# Fitting a minibinder to the acidic loops of Asp3

How does a small helical protein grip a surface where negative charges lie beside aromatic rings, prolines and exposed backbone? Carboxylates need water or polar partners, while nonpolar groups favor burial. This site on Asp3, a bacterial accessory Sec system protein, presents both to a 63-residue minibinder.

Target sequence: MNFFKTHDIDTYGGPLVMLPKSDANIWQGCVDLKPEEHYSLACSQHNYLSVLAVEGVQTIILGDEPLPTFAVHKLDTSEIFIFRAYWINDESHIDTHIKNIVDGHHKYQPLEETSIFINDVEWVIFDSAFTFKDKEDSIEVKFTHKNCLYKIQTYLYEAYDISFLIHSFKYYNEL

Starting binder: RRMSAAEREELREYRRVFIVFYLRWKREGDEEAYRLALALAEIMARRFPNEFIRRMLERLRRA

Predicted starting complex, target first:
């Protein structure tokens, strides 16, 4: 097995927020559901993945329906994948599907594509309704390159026994 | 099966109300807010039967 898989994050439905761990305390979550609150901003995103600035911090919102979510680090490359499961009929097959996906043995076209400039490699993912301090669970992502652009592609992977929405993060070799 | 856009929007509205009650309970110890949050989670589980919502409801019941 040539990858590391995190646990599934426990949430109350998201949306999920993803931002640099060193800046994560800027996230104020939900107080009163006022439109200017960070949770309300997260809820207003309509893409599967949105990139925006929050209090001057580059921030990602994972804004689809509530889905079990985990991250995969491909150990021999700079690639990071966020997996969101629509269904899993048999968990014993997950690692085989993950390997097929991260090795690129399937063909797909992205549903969405964007990029992000990474200047801090340690990021955290948690439920956007909470502050970073009061979050109940989180997963961590560590990018291998900093001060560079990453391409983010979102695609649907469907097999007879599982379905994933996947966000791939690939380092641009030439900026 | 993936939810339709209308189903996702409906679930989002249930979740927004749920989170207000859940946070009131967590932050202030409001036991009535817990009961309302639990009732709302049970409605969501009936209307949107999926594994994530089921796990969420089980986690809430253990609290």
């Amino acid at each position: 097995m040539n990858f590391f898989k995190t646990h599934d994050i426990d949430t109350y439905g998201g949306p999920l927020v993803m931002l640099p761990k060193s800046d994560a305390n800027i996230w104020q979550g939900c107080v009163d559901l006022k439109p200017e609150e960070h949770y309300s901003l997260a809820c207003s995103q309509h893409n599967y993945l949105s990139v925006l600035a929050v209090e001057g911090v580059q921030t990602i919102i994972l804004g689809d329906e509530p889905l079990p979510t985990f991250a995969v680090h491909k150990l021999d490359t700079s690639e990071i994948f966020i997996f969101r499961a629509y269904w899993i009929n048999d968990e014993s097959h997950i690692d085989t599907h993950i390997k097929n996906i991260v090795d690129g043995h399937h063909k797909y076209q992205p549903l969405e594509e964007t990029s992000i400039f990474i200047n801090d490699v340690e990021w955290v993912i948690f439920d956007s309704a909470f502050t970073f301090k009061d979050k109940e669970d989180s997963i961590e992502v560590k990018f291998t390159h900093k001060n560079c652009l990453y391409k983010i592609q979102t695609y649907l992977y469907e097999a007879y026994d599982i379905s994933f929405l996947i966000h791939s993060f690939k380092y641009y070799n030439e900026l | 099966r993936r939810m339709s856009a209308a189903e996702r929007e409906e679930l989002r509205e249930y979740r927004r109300v749920f989170i207000v009650f859940y946070l009131r309970w967590k932050r202030e110890g409001d036991e009535e807010a817990y009961r309302l949050a639990l009732a709302l989670a049970e409605i969501m589980a009936r209307r949107f039967p999926n594994e994530f919502i089921r796990r969420m409801l089980e986690r809430l019941r253990r609290a």

All structures and outcomes here are computed, with none measured in an experiment. Each variant is made from and compared with the reference, meaning the best design so far. Substitutions are always in the binder.

## L23Q

Binder Leu23, in helix 1, rests against target Cys30 and Phe130. Does L23Q compromise predicted binding?

Yes, it does. Glutamine hydrogen-bonds to the backbone of target Ala129, which apparently cannot repay the lost nonpolar packing.

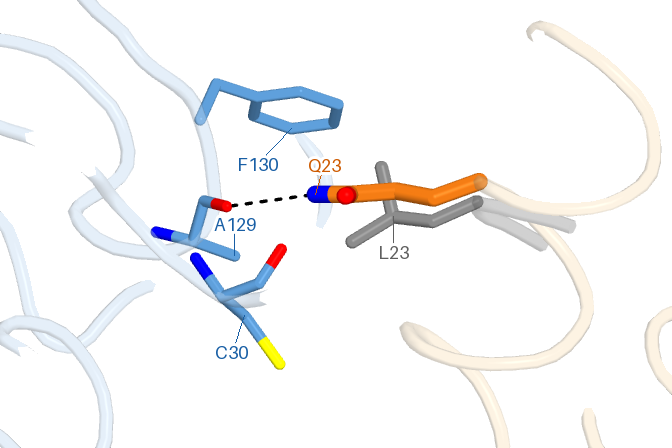
L23Q, with the old side chain gray, the new one orange, and target Cys30, Ala129 and Phe130 blue. In every panel, a dashed line is a polar contact in that particular model; the description keeps to bonds found in a majority of the models.

## R27M

Binder Arg27, in helix 1, hydrogen-bonds to the backbone of target Cys30. Is R27M a gain, a loss or a wash?

A predicted loss. Methionine touches target Asp134, but its side chain cannot donate a hydrogen bond, which probably explains the cost.

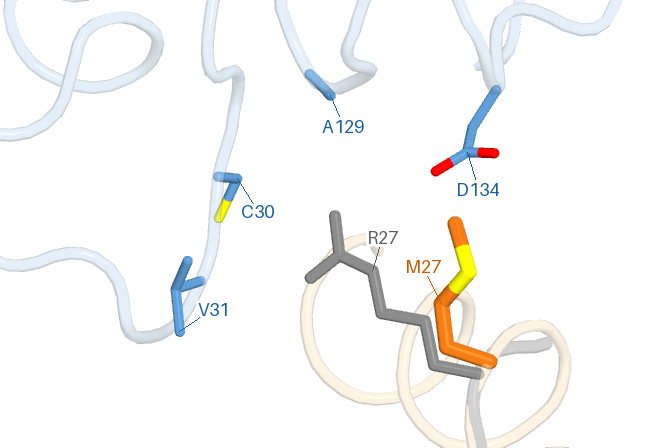
R27M beside target Cys30, Val31, Ala129 and Asp134.

## R59Y

In helix 3, binder Arg59 forms a salt bridge with target Asp10 and a hydrogen bond to the Thr11 backbone. Is binding lower or higher after R59Y?

Lower, as modelled. Tyrosine finds no steady partner, and binder Phe18 and Phe52 also lose packing. The arginine may help seat this helix.

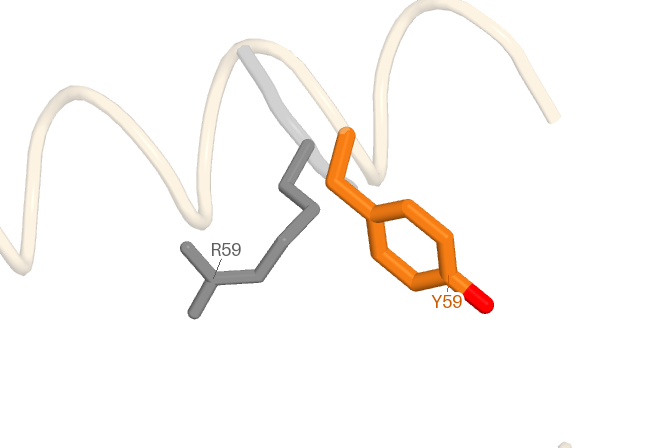
R59Y, with the old binder laid onto the new pose and no target residue near enough to draw.

## M56I

Binder Met56, in helix 3, lies against target Tyr12. Is M56I expected to strengthen, weaken or preserve binding?

It strengthens it, by this estimate, and is carried forward in the new reference. Isoleucine touches the same tyrosine, so the contacts do not explain the gain. Perhaps a less flexible side chain gives up less freedom on binding.

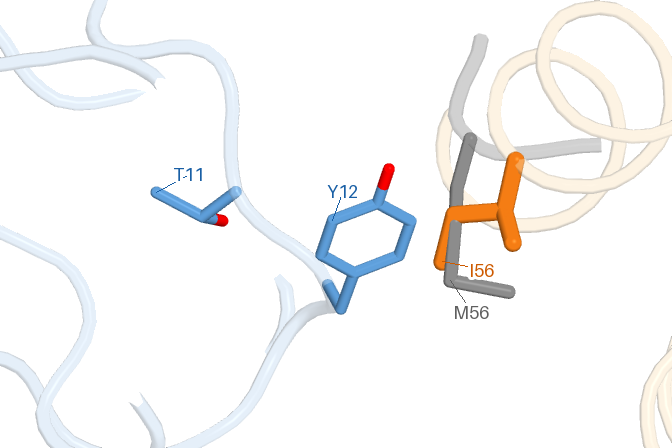
M56I beside target Thr11 and Tyr12.

## L11K

Binder Leu11, in helix 1, covers target Pro66. What does L11K do to affinity?

It sharply reduces predicted affinity. Lysine makes no lasting contact, and binder Phe52 slips off target Pro68. A proline ring offers a charged group little in exchange for its water, so leucine probably suits it better.

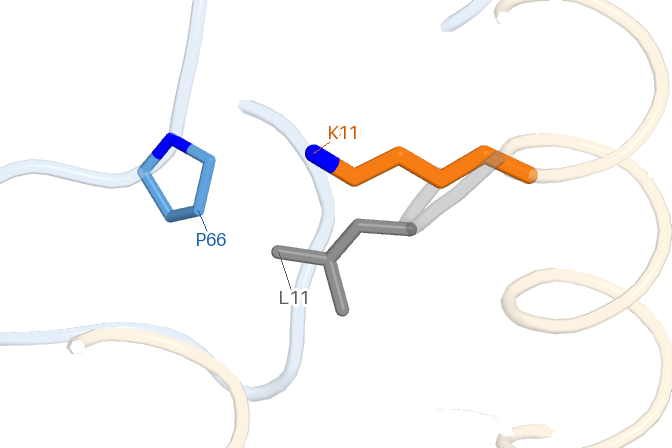
L11K beside target Pro66.

## R59M

Binder Arg59 still holds target Asp10 and the Thr11 backbone. Does R59M compromise binding relative to the reference?

Yes, severely, in the prediction. Methionine settles against target Tyr12, which loses its hydrogen bond with binder Tyr22. A long side chain seems insufficient without arginine's charged tip.

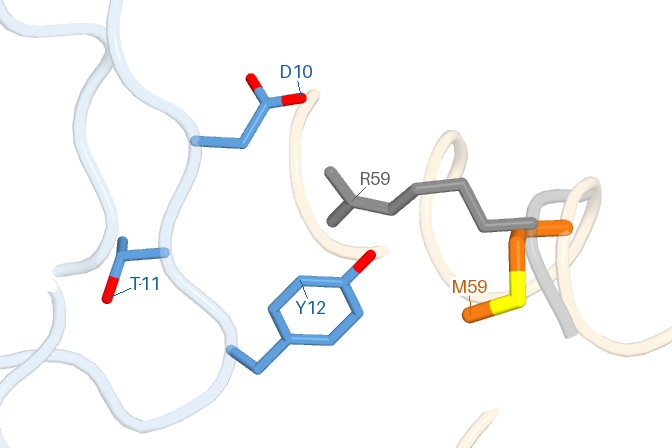
R59M near target Asp10, Thr11 and Tyr12.

## L23M

Binder Leu23 sits against target Cys30 and Phe130. Does L23M come out as a gain, a loss or a wash?

A large computed loss. Methionine keeps target Phe130 but trades Cys30 for Ala129, and binder Ile19 leaves target Tyr12. Glutamine also loses the cysteine contact, suggesting that leucine's branched shape matters beyond its being nonpolar.

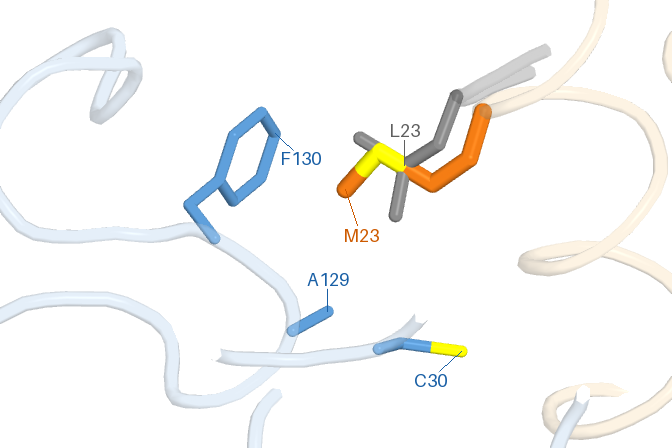
L23M among target Cys30, Ala129 and Phe130.

## R59Q

Binder Arg59 offers charge to target Asp10 and a hydrogen bond to the Thr11 backbone. Is binding lower or higher after R59Q?

It is predicted to be much lower. Glutamine hydrogen-bonds to target Tyr12, while binder Tyr22 stops doing so. A shorter, neutral donor apparently cannot stand in for arginine.

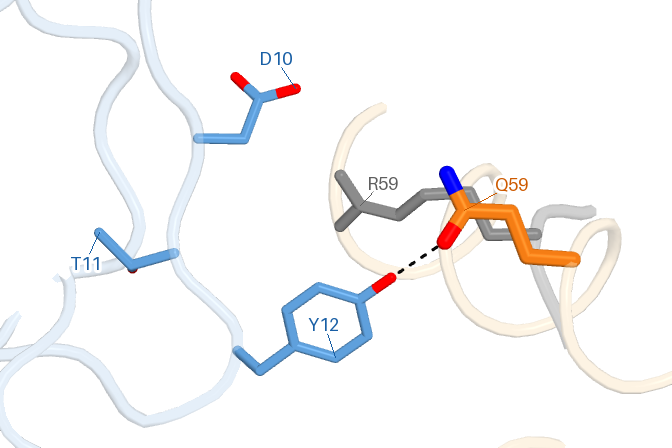
R59Q near target Asp10, Thr11 and Tyr12.

## F52H

Binder Phe52, in helix 3, spans target Thr11, Gly13, Pro66, Leu67 and Pro68. Would F52H strengthen, weaken or preserve binding?

The prediction is that it weakens it. Histidine hydrogen-bonds to target Asp10 and the Thr11 backbone and keeps Pro66, but leaves Leu67 and Pro68. Binder Arg59 loses its own bond to that backbone, so the polar ring may be competing with it.

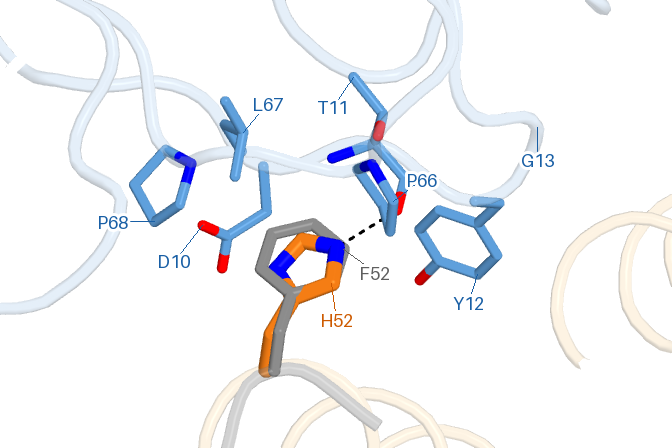
F52H with target Asp10 through Gly13 and Pro66 through Pro68.

## R15Q

Binder Arg15, in helix 1, lies along target Tyr12, Gly13 and Gly14, bonds to the Gly13 backbone and pairs with Asp64. What does R15Q do to affinity?

It leaves predicted affinity about the same, and the reference keeps arginine. Glutamine bonds to the backbone of target Tyr12 and touches Pro66, plausibly offsetting the lost salt bridge.

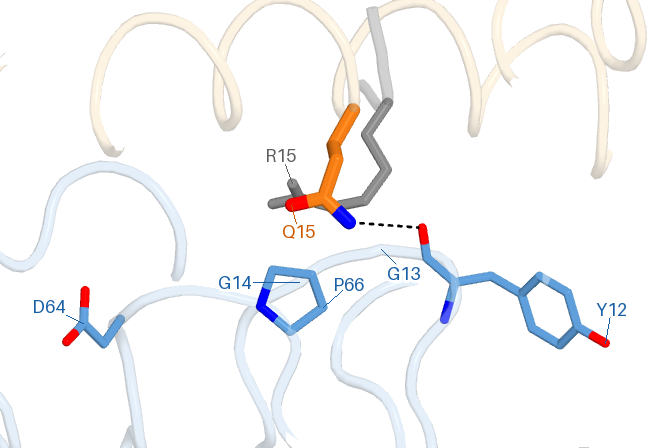
R15Q with target Tyr12, Gly13, Gly14, Asp64 and Pro66.

## R12Q, V20I, R24H and K26E

Along helix 1, binder Arg12, Arg24 and Lys26 pair with target Asp64, Asp32 and Glu136, respectively, while binder Val20 touches target Asp32 and Leu33. Do these four substitutions compromise binding?

Yes, modelled binding falls steeply. Gln12 moves to target Tyr39 and Cys43, binder Ile20 and His24 lack steady partners, and binder Glu26 lies near target Glu136. Lost salt bridges and charge repulsion are likely contributors, though no substitution is isolated.

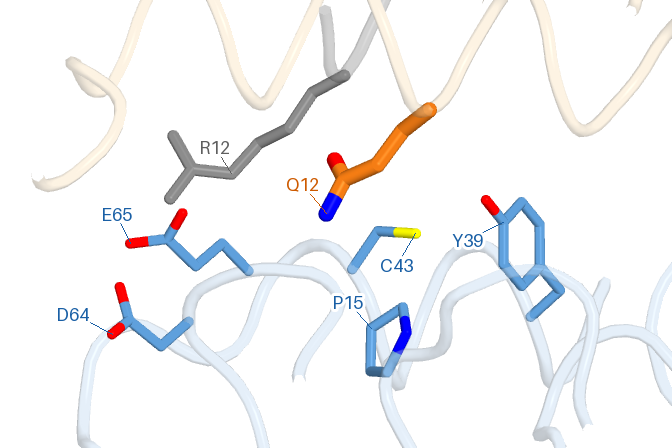
R12Q with target Pro15, Tyr39, Cys43, Asp64 and Glu65.

## R8G

Binder Arg8, in helix 1, forms a salt bridge with target Glu65. A quick check on R8G: gain, loss or wash?

A loss, by computation. Glycine has no side chain to reach the carboxylate, and its flexibility may also loosen the helix.

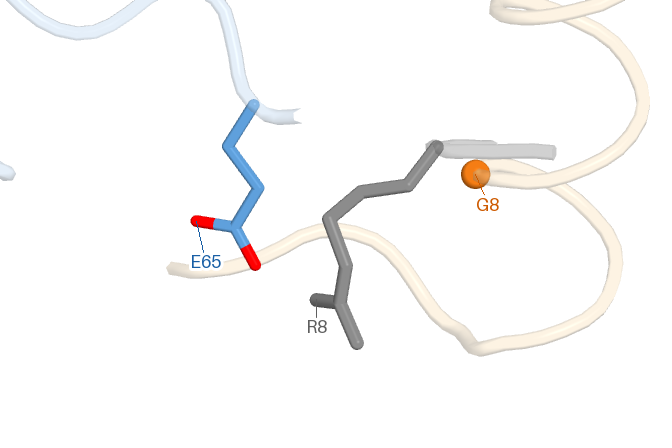
R8G beside target Glu65.

## R16M, F18P, R27K and R59H

Binder Arg16 contacts target Leu33, Cys43 and Asp64, and binder Phe18 touches target Tyr12. Binder Arg27 holds target Cys30 and Asp134, and binder Arg59 holds target Asp10 and Thr11. Is binding lower or higher after all four substitutions?

Far lower, as predicted. Met16 meets target Leu33, Tyr39 and Cys43. Binder Pro18 loses contact, Lys27 only grazes target Cys30, and binder His59 hydrogen-bonds to target Asp10 without a salt bridge. Proline may distort helix 1, but its effect cannot be separated from the lost charge pairs.

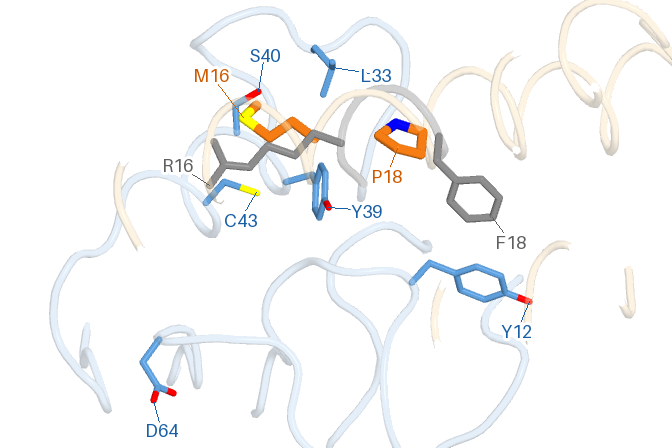
R16M and F18P with target Tyr12, Leu33, Tyr39, Cys43 and Asp64.

## V20E

Binder Val20 leans on target Asp32 and Leu33. What happens to affinity with V20E?

Computed affinity drops greatly. Glutamate still touches target Leu33, but binder Ile19 loses target Tyr12. Placing a carboxylate near an aspartate and a nonpolar side chain is probably unfavorable.

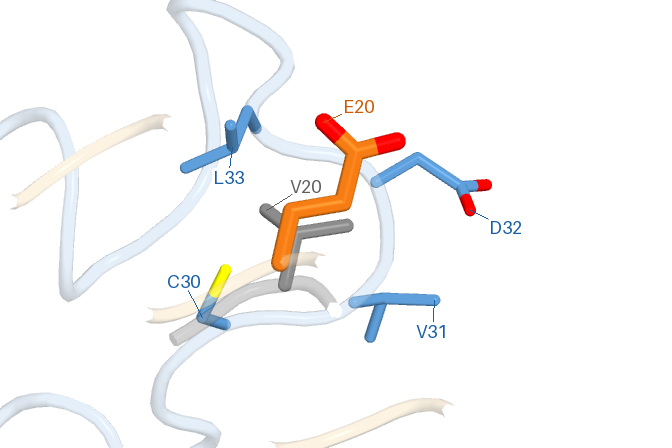
V20E with target Cys30, Val31, Asp32 and Leu33.

## D30S, N50H, F52V and I53V

Binder loop residues Asp30 and Asn50, and Ile53 in helix 3, have no steady target contact. Binder Phe52 bridges the target loops around Thr11 and Pro66. Is this set a gain, a loss or a wash?

A modelled loss. Val52 reaches only target Pro66, and the other new residues remain unengaged. Reduced packing may be responsible, although the other substitutions could affect the binder's own structure.

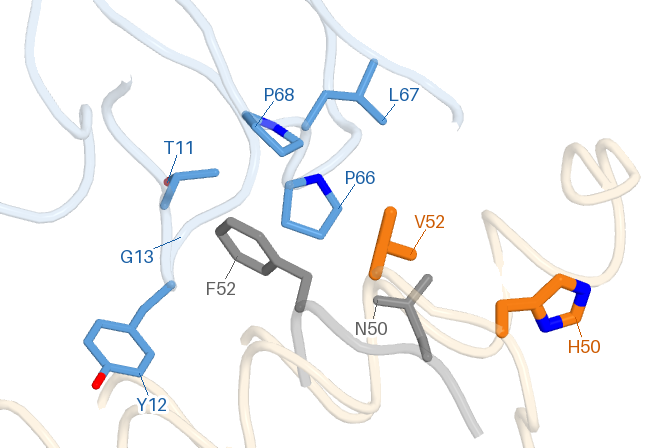
F52V and N50H with target Thr11 through Gly13 and Pro66 through Pro68.

## M3L, R16I, E51R and F52V

Binder Met3, in a loop, brushes target Pro66, and binder Arg16 contacts target Leu33, Cys43 and Asp64. In binder helix 3, Glu51 has no steady partner, while Phe52 spans the target's Thr11 and Pro66 loops. Do these substitutions compromise binding?

No, they are a predicted improvement, and all four enter the reference. Arg51 lies against target Pro68 and forms a salt bridge with Glu91. Binder Val52 covers target Pro66, Leu67 and Pro68, and binder Asn50 and Ile53 now reach that same Pro66. Binder Ile16 keeps target Leu33, while binder Leu3 is unengaged.

The charge reversal plausibly helps seat helix 3, but no single substitution can take the credit. F52V appears in both a losing and a winning set.

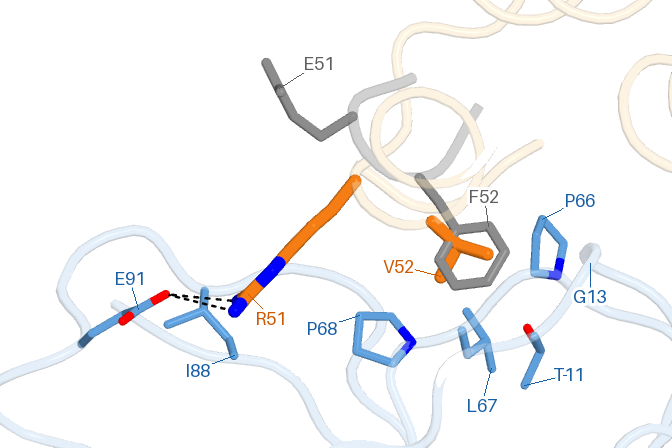
F52V and E51R with target Pro66, Leu67, Pro68, Ile88 and Glu91.

## R12K

Binder Arg12 pairs with target Asp64. Is binding lower or higher after R12K?

Lower, in the model. Lysine turns to target Cys43 and bonds to its backbone, and binder Arg15 also loses its salt bridge to target Asp64. Arginine's reach and geometry seem to matter as well as its charge.

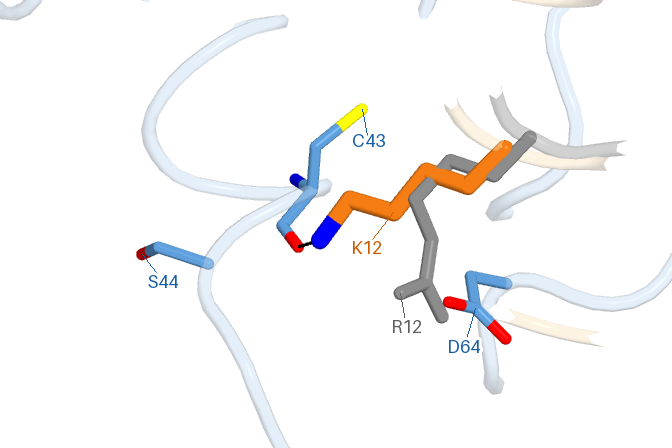
R12K with target Cys43, Ser44 and Asp64.

## R15S, I16V, F18M and V52M

Binder Arg15 contacts target Gly13, Gly14, Tyr39 and Asp64. Binder Ile16, Phe18 and Val52 cover target Leu33, Tyr12 and the Pro66 loop, respectively. Should this set strengthen, weaken or preserve binding?

It greatly weakens predicted binding, and the binder shifts on the target. Ser15, Met18 and Met52 all touch target Tyr12, while binder Val16 meets target Cys30, Leu33 and Tyr39. Binder Met52 leaves the proline loop, and binder Tyr22 loses target Tyr12. The rearrangement probably underlies the loss, but cannot be traced to one substitution.

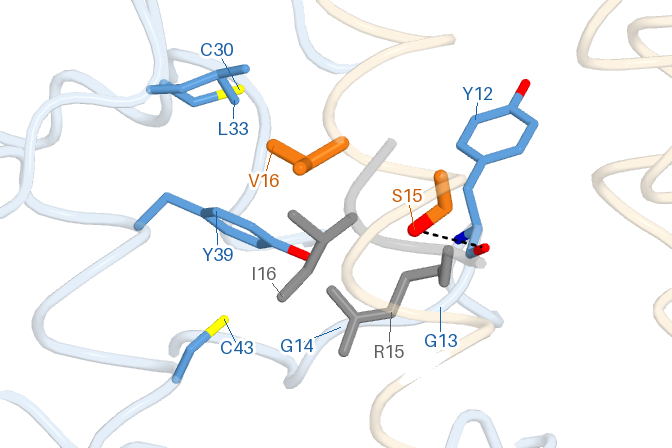
R15S and I16V with target Tyr12, Gly13, Gly14, Cys30, Leu33, Tyr39 and Cys43.

## R51P

Binder Arg51 engages target Pro68 and Glu91. What does R51P do to affinity?

It reduces expected affinity sharply. Proline holds neither partner, and binder Asn50 loses its packing against target Pro66. This supports a role for the arginine, although proline could also alter the backbone.

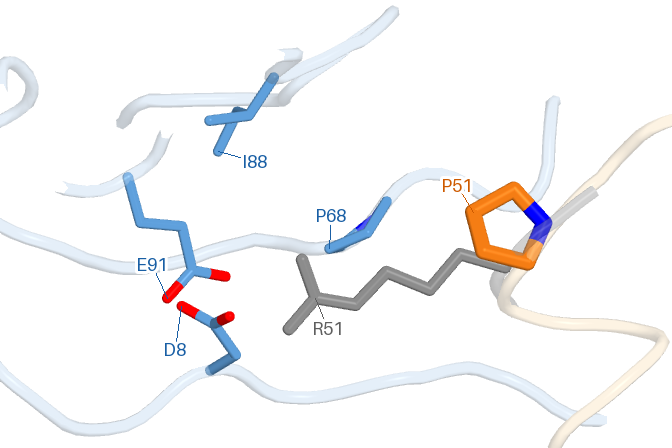
R51P with target Asp8, Pro68, Ile88 and Glu91.

## What does this target want from a binder?

The best design carries M3L, R16I, E51R, F52V and M56I, and is predicted to bind far better than the starting one.

Final binder: RRLSAAEREELREYRIVFIVFYLRWKREGDEEAYRLALALAEIMARRFPNRVIRRILERLRRA

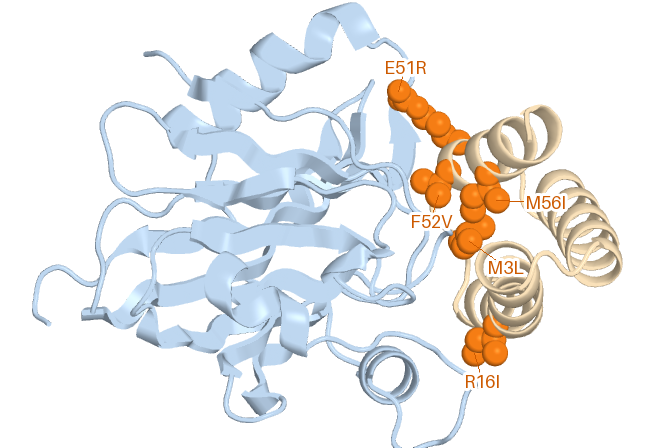
The final complex, with the target pale blue, the binder pale orange and side chains that differ from the start as orange spheres.

The predictions favor a closely fitted nonpolar center. Binder Leu11 covers target Pro66, binder Val20 meets target Leu33, and binder Leu23 fits target Cys30 and Phe130. Target Tyr12 is surrounded by binder Phe18, Ile19, Tyr22 and Ile56, with isoleucine preferred to methionine at 56. Binder position 52 appears to suit a nonpolar residue, including valine in the right company.

Around that center, they favor arginines. Those at binder positions 8, 12, 51 and 59 pair with target Glu65, Asp64, Glu91 and Asp10, respectively, and binder Arg27 bonds to the backbone of target Cys30. Binder position 15 is more forgiving and accepts glutamine.

The predictions argue against polar or charged groups at the nonpolar contacts, acids facing target acids, and glycine or proline at the helical contact positions tried. Even conservative swaps deserve caution, since both L23M and R12K lower predicted binding.